Researcher: The target is the Pcc1-like subunit of the KEOPS complex from Vulcanisaeta: MIRGSITIEITMKSTEDCQVIALSLLPDEKGLPQGVSSIIKCINDKLIYEVTYNVESDRLLSVYNTIDDFIRNLRIVMESFNGLGR

The starting binder is a nanobody, numbered sequentially along its chain: QVQLVESGGGLVQAGGSLRLSCAASGSTSSDNVMGWYRQAPGKERELVAAIYGDGVPMYADSVKGRFTISRDNAKNTVYLQMNSLKPEDTAVYYCNFKILDPDSPPGDDPSYWGKGTPVTVSS

Modelled complex:
Amino acid sequence: MIRGSITIEITMKSTEDCQVIALSLLPDEKGLPQGVSSIIKCINDKLIYEVTYNVESDRLLSVYNTIDDFIRNLRIVMESFNGLGR
Amino acid sequence: QVQLVESGGGLVQAGGSLRLSCAASGSTSSDNVMGWYRQAPGKERELVAAIYGDGVPMYADSVKGRFTISRDNAKNTVYLQMNSLKPEDTAVYYCNFKILDPDSPPGDDPSYWGKGTPVTVSS
């Protein structure tokens, strides 16, 4: 079993933007691989995504892929929120 | 398709600093993430830090606050500034380039690795 944690910090334009975007990402946390958990939270205008894992060695790449999927979804949500008309 | 060349490793005393560089050649127009993994003897290769094309970084918590990742997209180069080095940072550091294809299933994104650059931190 390999244990660790990884953190991503993203500065939003405001605390309100952080809260809206974080709420929009909540459903995407479901279905995490076995041994993987995550937290999405805001500290002021900073969105904090923390992934904690305790997995077999052959599952470690799935942790990194989970993070990449989160970033992909985050970008989609941010583009929708900022929209062309906003 | 993508080739990676690391540099900047070496021997340093605890508390010292090193700066790693990794230059990518080949196609770099796609959405990607570049980063550094490390492997100590008898351990698995693990993430140290990575940075997305838009500049969003991620860090293993064991190095957060001591290491800083950055990239120069014009040169397709990623940098890892390693400060306050500890003996437990001793490892071979590998550059990674992963293409993020939105049309690929998760886990099928192409990934490329450098040959590795050794870092030894003596007490």

Where does it sit?

Modeller: Across the target's strands and helices. Binder CDR2 runs beside target Ile6 to Ile10, the framework covers target Tyr64, and the CDR loops meet target Asp68, Arg72 and Arg75. All structures and outcomes here are unverified predictions, computed rather than measured.

Researcher: Binder Pro57, in CDR2, only grazes target Ile8 and Glu9. Does P57I reduce affinity?

Modeller: No, predicted affinity increases, so this becomes the working design. Ile57 adds just a light touch on target Thr7. Isoleucine may suit a backbone lying beside a strand better than proline does.

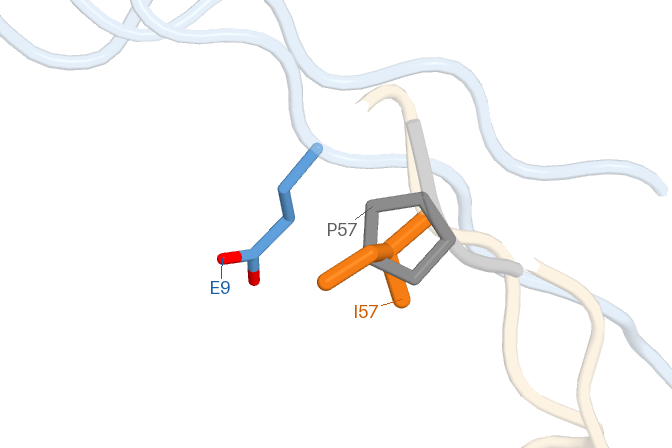
P57I near target Glu9, with the old side chain gray, the new one orange and target residues blue. Throughout, dashed lines are the polar contacts of just the one model drawn; the description keeps to bonds found in a majority of the models.

Researcher: Binder Lys98, in CDR3, forms a salt bridge with target Asp68. Is K98R an upgrade?

Modeller: No, it's a predicted downgrade. Arginine keeps the bridge, and binder Gly107 gains a backbone hydrogen bond to target Asn65. But binder Asp109 approaches the like-charged Asp68, which may contribute to the loss.

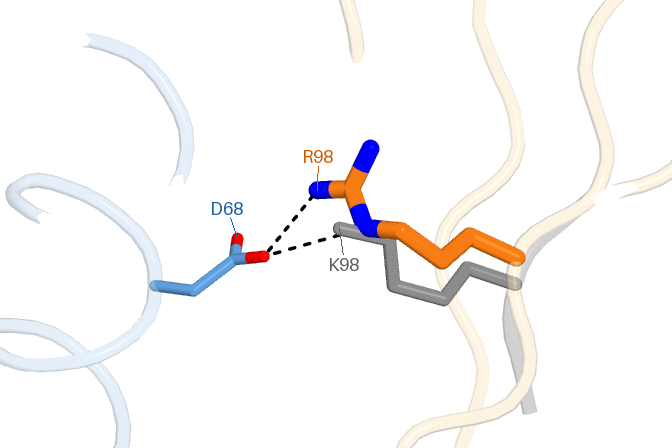
K98R beside target Asp68.

Researcher: Binder Met58, in CDR2, packs against target Ile6, Ile8 and Ile67. Does M58I leave affinity intact?

Modeller: No, predicted affinity drops sharply. Ile58 reaches only Ile8, and binder Leu47 loses Ile6. In this setting, the shorter, branched side chain probably covers the hydrophobic patch less well.

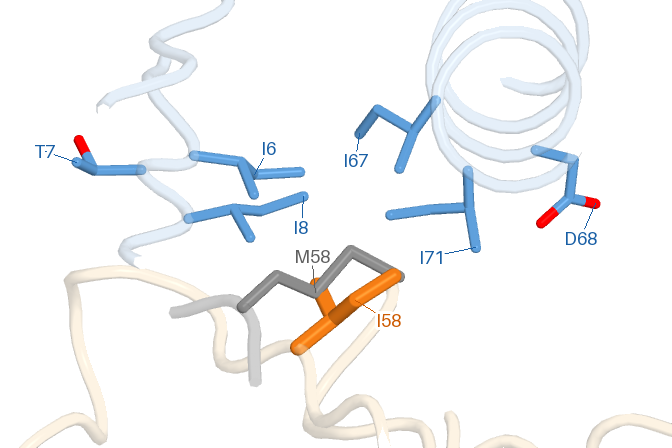
M58I among target Ile6, Ile8 and Ile67.

Researcher: In CDR2, binder Gly53 has no steady contact and Asp54 pairs with target Arg75. Does G53T+D54E reduce affinity?

Modeller: No, predicted affinity seems steady, and the working design stays. Thr53 finds no partner and Glu54 only brushes Arg75, suggesting that this salt bridge is dispensable here.

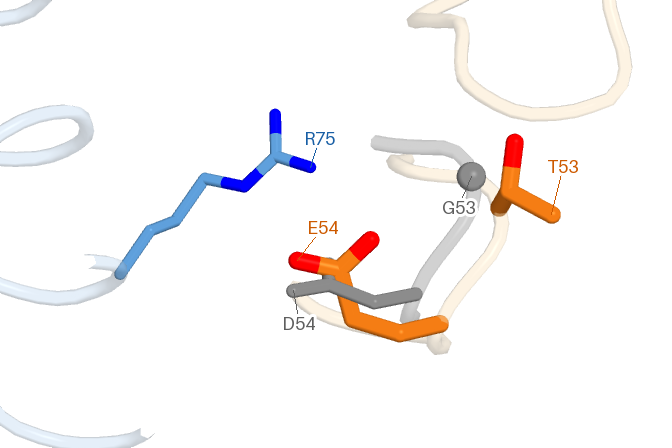
G53T+D54E near target Arg75.

Researcher: Binder Met58 covers that hydrophobic patch, and Tyr59 bonds backbone to backbone with target Thr7. In CDR3, Pro105 grazes target Arg72 and Pro106 rests on target Asp69. Is M58Y+Y59Q+P105E+P106Y an upgrade?

Modeller: No, it's a large predicted downgrade. Tyr58 keeps the packing and hydrogen-bonds to target Asp68, Gln59 keeps the backbone bond, and Tyr106 adds target Arg72 and Asn73. Glu105 loses contact, and binder Lys64 stops packing on Thr7. These contacts don't explain so large a fall.

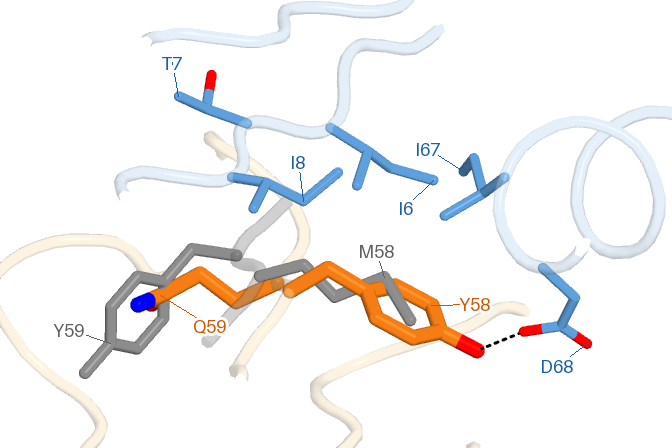
M58Y+Y59Q near target Ile6, Thr7, Ile8, Ile67 and Asp68.

Researcher: Binder Pro105 skims target Arg72, while Asp109, also in CDR3, forms a salt bridge with it. Does P105G+D109P leave affinity intact?

Modeller: No, modelled affinity drops. Neither new residue holds a contact. The lost charge pair or altered loop flexibility could be responsible.

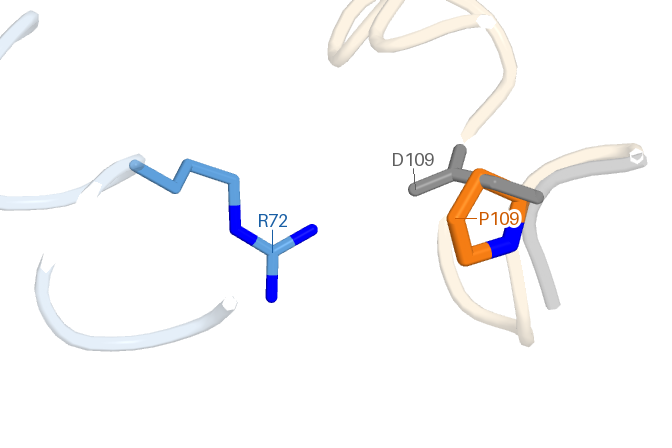
D109P near target Arg72.

Researcher: Binder Asp54 pairs with target Arg75, Val56 packs on target Ile10, Ile57 skims the strand, and Gly107 grazes target Asn65. Does D54E+V56I+I57N+G107Y reduce affinity?

Modeller: No, predicted affinity is about level, so nothing carries forward. Ile56 adds target Leu74, and Asn57 bonds to the backbone of target Glu9. Glu54 and Tyr107 make no steady contact, binder Tyr52 loses its bond to target Asp68, and Met58 trades target Ile6 and Ile67 for Ile71. Gains and losses may cancel.

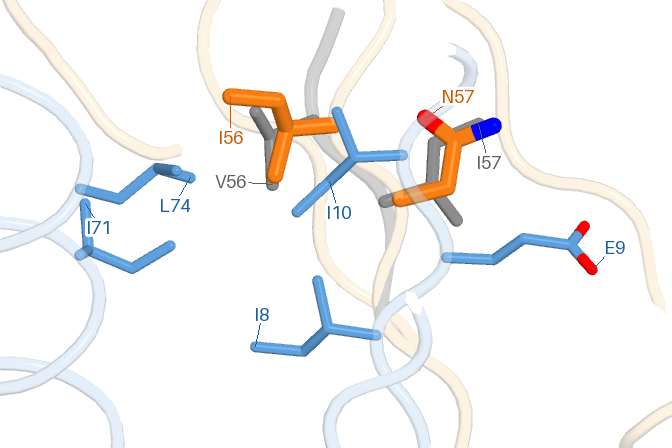
V56I+I57N near target Glu9, Ile10 and Leu74.

Researcher: Binder Tyr52, in CDR2, hydrogen-bonds to target Asp68 and packs on target Ile71. Met58 and Tyr59 hold the strand, and Asp109 pairs with target Arg72. Is Y52F+M58L+Y59F+D109R an upgrade?

Modeller: No, it's a steep predicted downgrade, with no reliable placement of the binder. Removing Tyr52's hydroxyl and putting a positive charge near Arg72 are plausible causes, but neither is isolated.

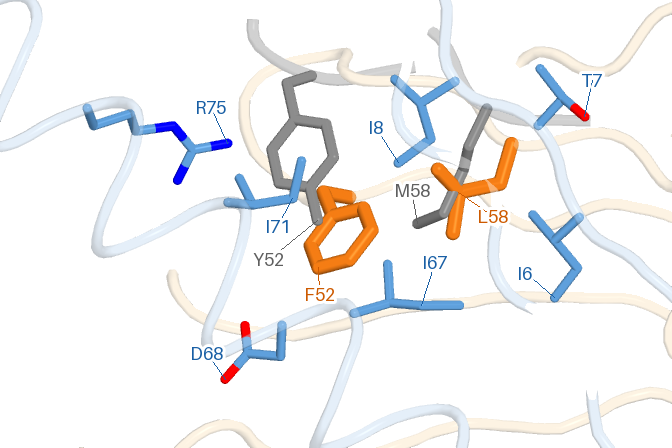
Y52F+M58L near target Ile8, Ile67, Asp68 and Ile71.

Researcher: Binder Ile57 lightly touches target Thr7 to Glu9, and Ser111, in CDR3, has no steady partner. Does I57P+S111D leave affinity intact?

Modeller: No, predicted affinity drops. Pro57 grazes only target Ile8 and Asp111 finds nothing, though binder Pro106 gains target Arg72. This fits the earlier preference for isoleucine, but Asp111 may contribute.

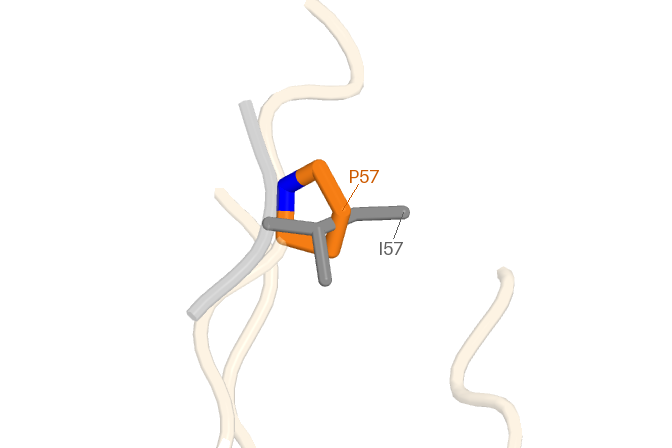
I57P, with no target residue close enough to be drawn.

Researcher: Binder Asp31, in CDR1, and Asp54 both pair with target Arg75, which CDR3's Leu100 grazes. Tyr52 holds target Asp68 and Ile71. Does D31H+Y52M+D54E+L100P reduce affinity?

Modeller: Yes, predicted affinity falls heavily, and the binder's position becomes uncertain. D54E was tolerated in other combinations, so suspicion leans toward the lost charge, the lost ring or the new proline.

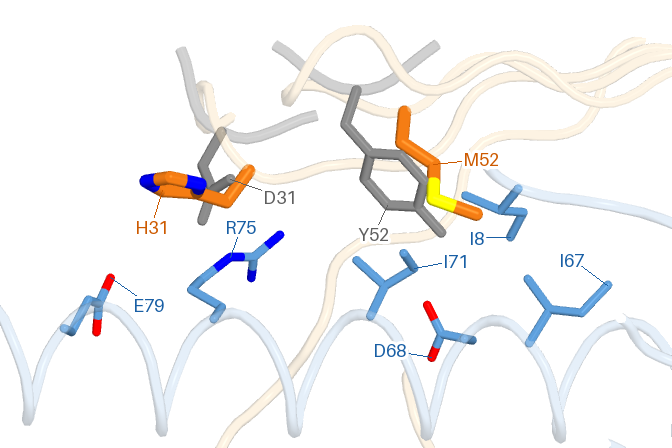
D31H+Y52M near target Asp68, Ile71 and Arg75.

Researcher: Back to binder Lys98 and its bridge to target Asp68. Is K98Y an upgrade?

Modeller: No, it's a modelled downgrade. Tyr98 packs on and hydrogen-bonds to Asp68, and binder Asp101 gains a backbone bond to target Arg72. Neutral contacts apparently can't replace lysine's charge pairing.

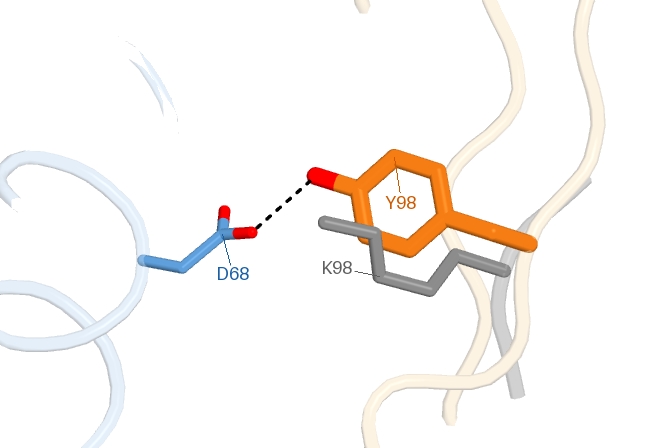
K98Y beside target Asp68.

Researcher: Binder Asp31 and Asp54 bridge to target Arg75, Leu100 skims it, and Gly107 skims target Asn65. Does D31H+D54N+L100A+G107F leave affinity intact?

Modeller: No, predicted affinity plunges, and no dependable complex emerges. Removing both acids that face Arg75 is a plausible cause, though the CDR3 swaps could matter too.

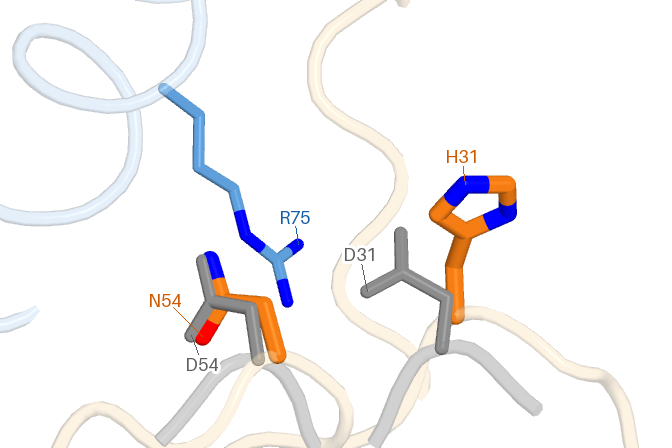
D31H+D54N near target Arg75.

Researcher: Binder Asp54 and Lys98 pair with target Arg75 and Asp68 respectively, while Val56 and Met58 pack on target isoleucines. Does D54G+V56I+M58Y+K98N reduce affinity?

Modeller: Yes, predicted affinity decreases greatly, with no trustworthy pose to inspect. Losing these charge pairs together may be too much, but blame can't be assigned to one swap.

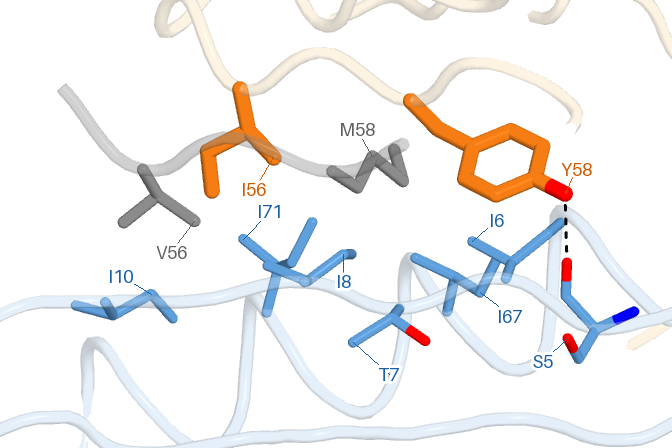
V56I+M58Y near target Ile6, Ile8, Ile10 and Ile67.

Researcher: Binder Leu100 and Gly107 make only glancing contact with target Arg75 and Asn65. Is L100I+G107A an upgrade?

Modeller: Yes, it's a predicted upgrade and the new working design. Ile100 brushes target Arg72 and Arg75, Ala107 still skims Asn65, and binder Pro106 gains packing on target Asp68 and Arg72. Together the swaps may settle CDR3 against the helix.

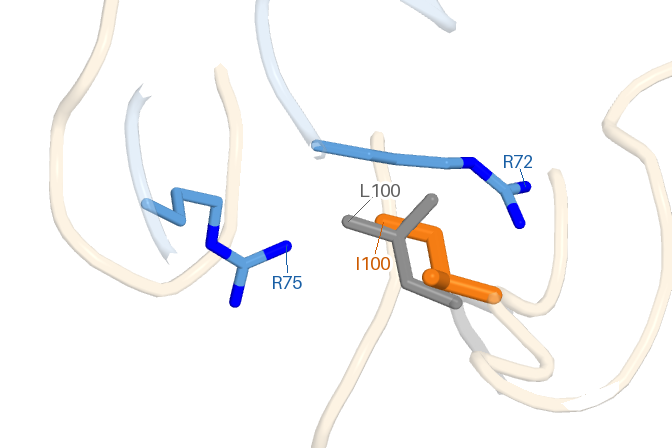
L100I near target Arg72 and Arg75.

Researcher: Binder Tyr52 holds target Asp68 and Ile71, and Asp54 pairs with target Arg75. In CDR3, Ser104 makes a backbone bond to target Arg72 and Ala107 grazes target Asn65. Does Y52V+D54Y+S104E+A107Q leave affinity intact?

Modeller: No, predicted affinity drops steeply. Val52 keeps Ile71 but cannot bond to Asp68, Tyr54 and Gln107 lack steady partners, and binder Met58 loses target Ile6. Glu104 keeps the backbone bond. The combined loss of polar contacts probably hurts.

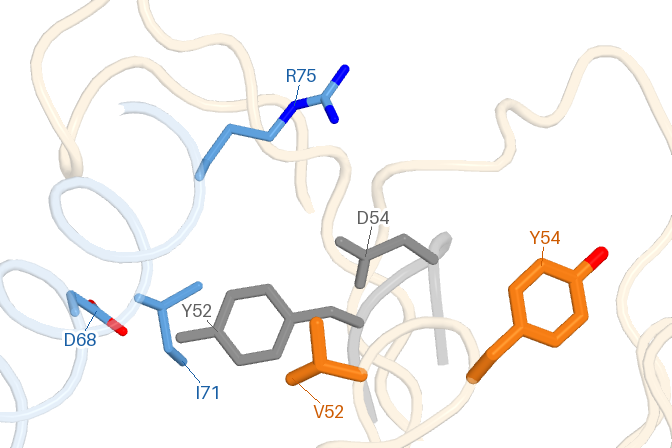
Y52V+D54Y near target Asp68, Ile71 and Arg75.

Researcher: Binder Gly53 has no steady contact, Val56 packs on target Ile10 and Ile71, Met58 covers target Ile6, Ile8 and Ile67, and Ile100 brushes target Arg72 and Arg75. Does G53T+V56I+M58I+I100K reduce affinity?

Modeller: No, predicted affinity increases, and all four swaps enter the working design. Lys100 forms a salt bridge with target Asp68, Ile56 adds packing on Arg75, Thr53 grazes it, and binder Asp61 gains a bond to target Thr7's backbone. Ile58 again reaches only Ile8, binder Leu47 loses Ile6, and binder Pro106 and Asp109 release Arg72. M58I was costly alone, so the accompanying changes probably compensate, perhaps through the new bridge.

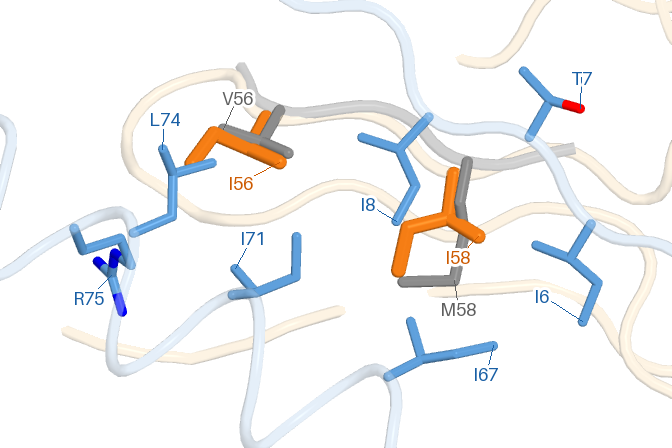
V56I+M58I near target Ile8, Ile10, Ile71 and Arg75.

Researcher: Binder Lys98 now shares target Asp68 with Lys100. Is K98G an upgrade?

Modeller: No, it's a large predicted downgrade. Gly98 makes no steady contact. Binder Leu47 regains target Ile6, but Pro106 loses target Asp69, and Asp61 nears the like-charged target Glu50. Lys100 apparently cannot substitute for Lys98, and glycine may also loosen the loop.

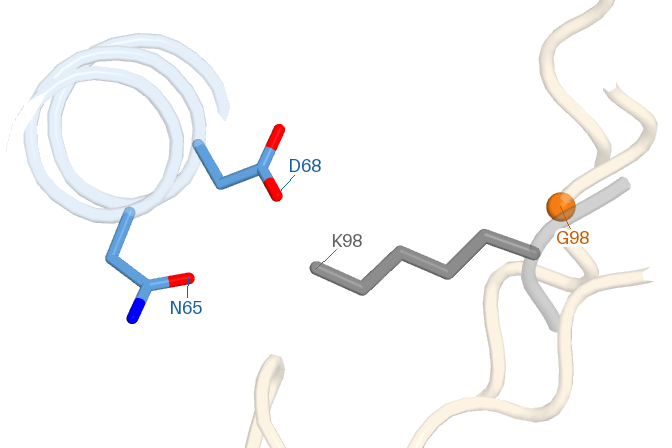
K98G near target Asn65 and Asp68.

Researcher: Binder Asp54 bridges to target Arg75, and Lys100 to target Asp68. Does D54Y+K100Y leave affinity intact?

Modeller: No, computed affinity drops sharply. Tyr54 packs on target Ile71 and Arg75, while Tyr100 bonds to Asp68 and packs on target Arg72. Both bridges vanish, binder Ile56 trades Arg75 for target Leu74, and Pro106 leaves target Asp68 and Asp69. Aromatic packing seems a poor exchange for these charges.

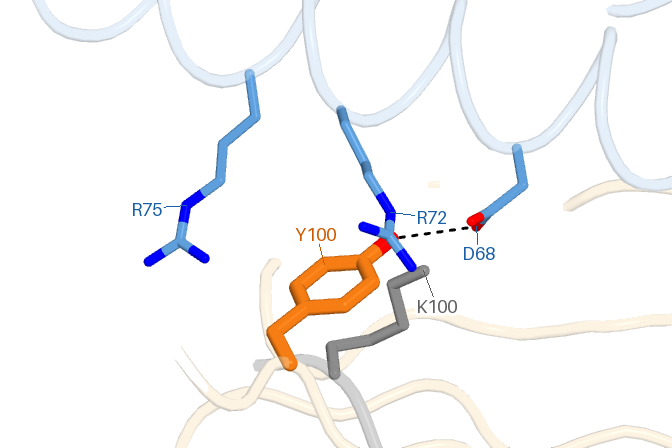
K100Y near target Asp68, Arg72 and Arg75.

Researcher: Which design is best overall?

Modeller: The one carrying G53T+V56I+P57I+M58I+L100K+G107A relative to the start: QVQLVESGGGLVQAGGSLRLSCAASGSTSSDNVMGWYRQAPGKERELVAAIYTDGIIIYADSVKGRFTISRDNAKNTVYLQMNSLKPEDTAVYYCNFKIKDPDSPPADDPSYWGKGTPVTVSS

Its interface is confidently modelled, and it is predicted to bind far better than the starting nanobody.

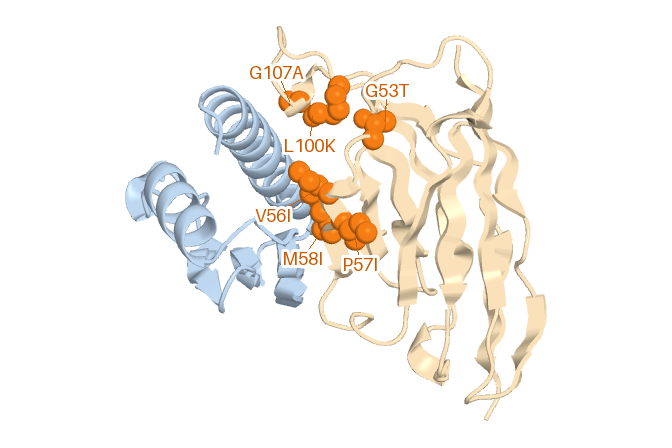
The final complex, with the target pale blue, the binder pale orange and side chains that differ from the start as orange spheres.

Researcher: What does this target want from a binder?

Modeller: The predictions favor lysines at binder positions 98 and 100 facing target Asp68, with the clearest evidence at 98. They favor keeping binder Tyr52 against target Asp68 and Ile71, and Asp31 and Asp54 facing target Arg75, although these were only changed in combinations and the Asp54 bridge could be spared.

Along the strand, they favor hydrophobic side chains at binder 56 and 58, and isoleucine over proline at 57. The best design also keeps binder Tyr59 and Asp61 bonded to the strand's backbone, Lys64 paired with target Glu9, and Tyr37 and Leu47 on target Tyr64, though most of these went untested.

They argue against replacing Lys98, even with arginine, making M58I on its own, stripping both acids from around Arg75, or trading the salt bridges for aromatic bulk.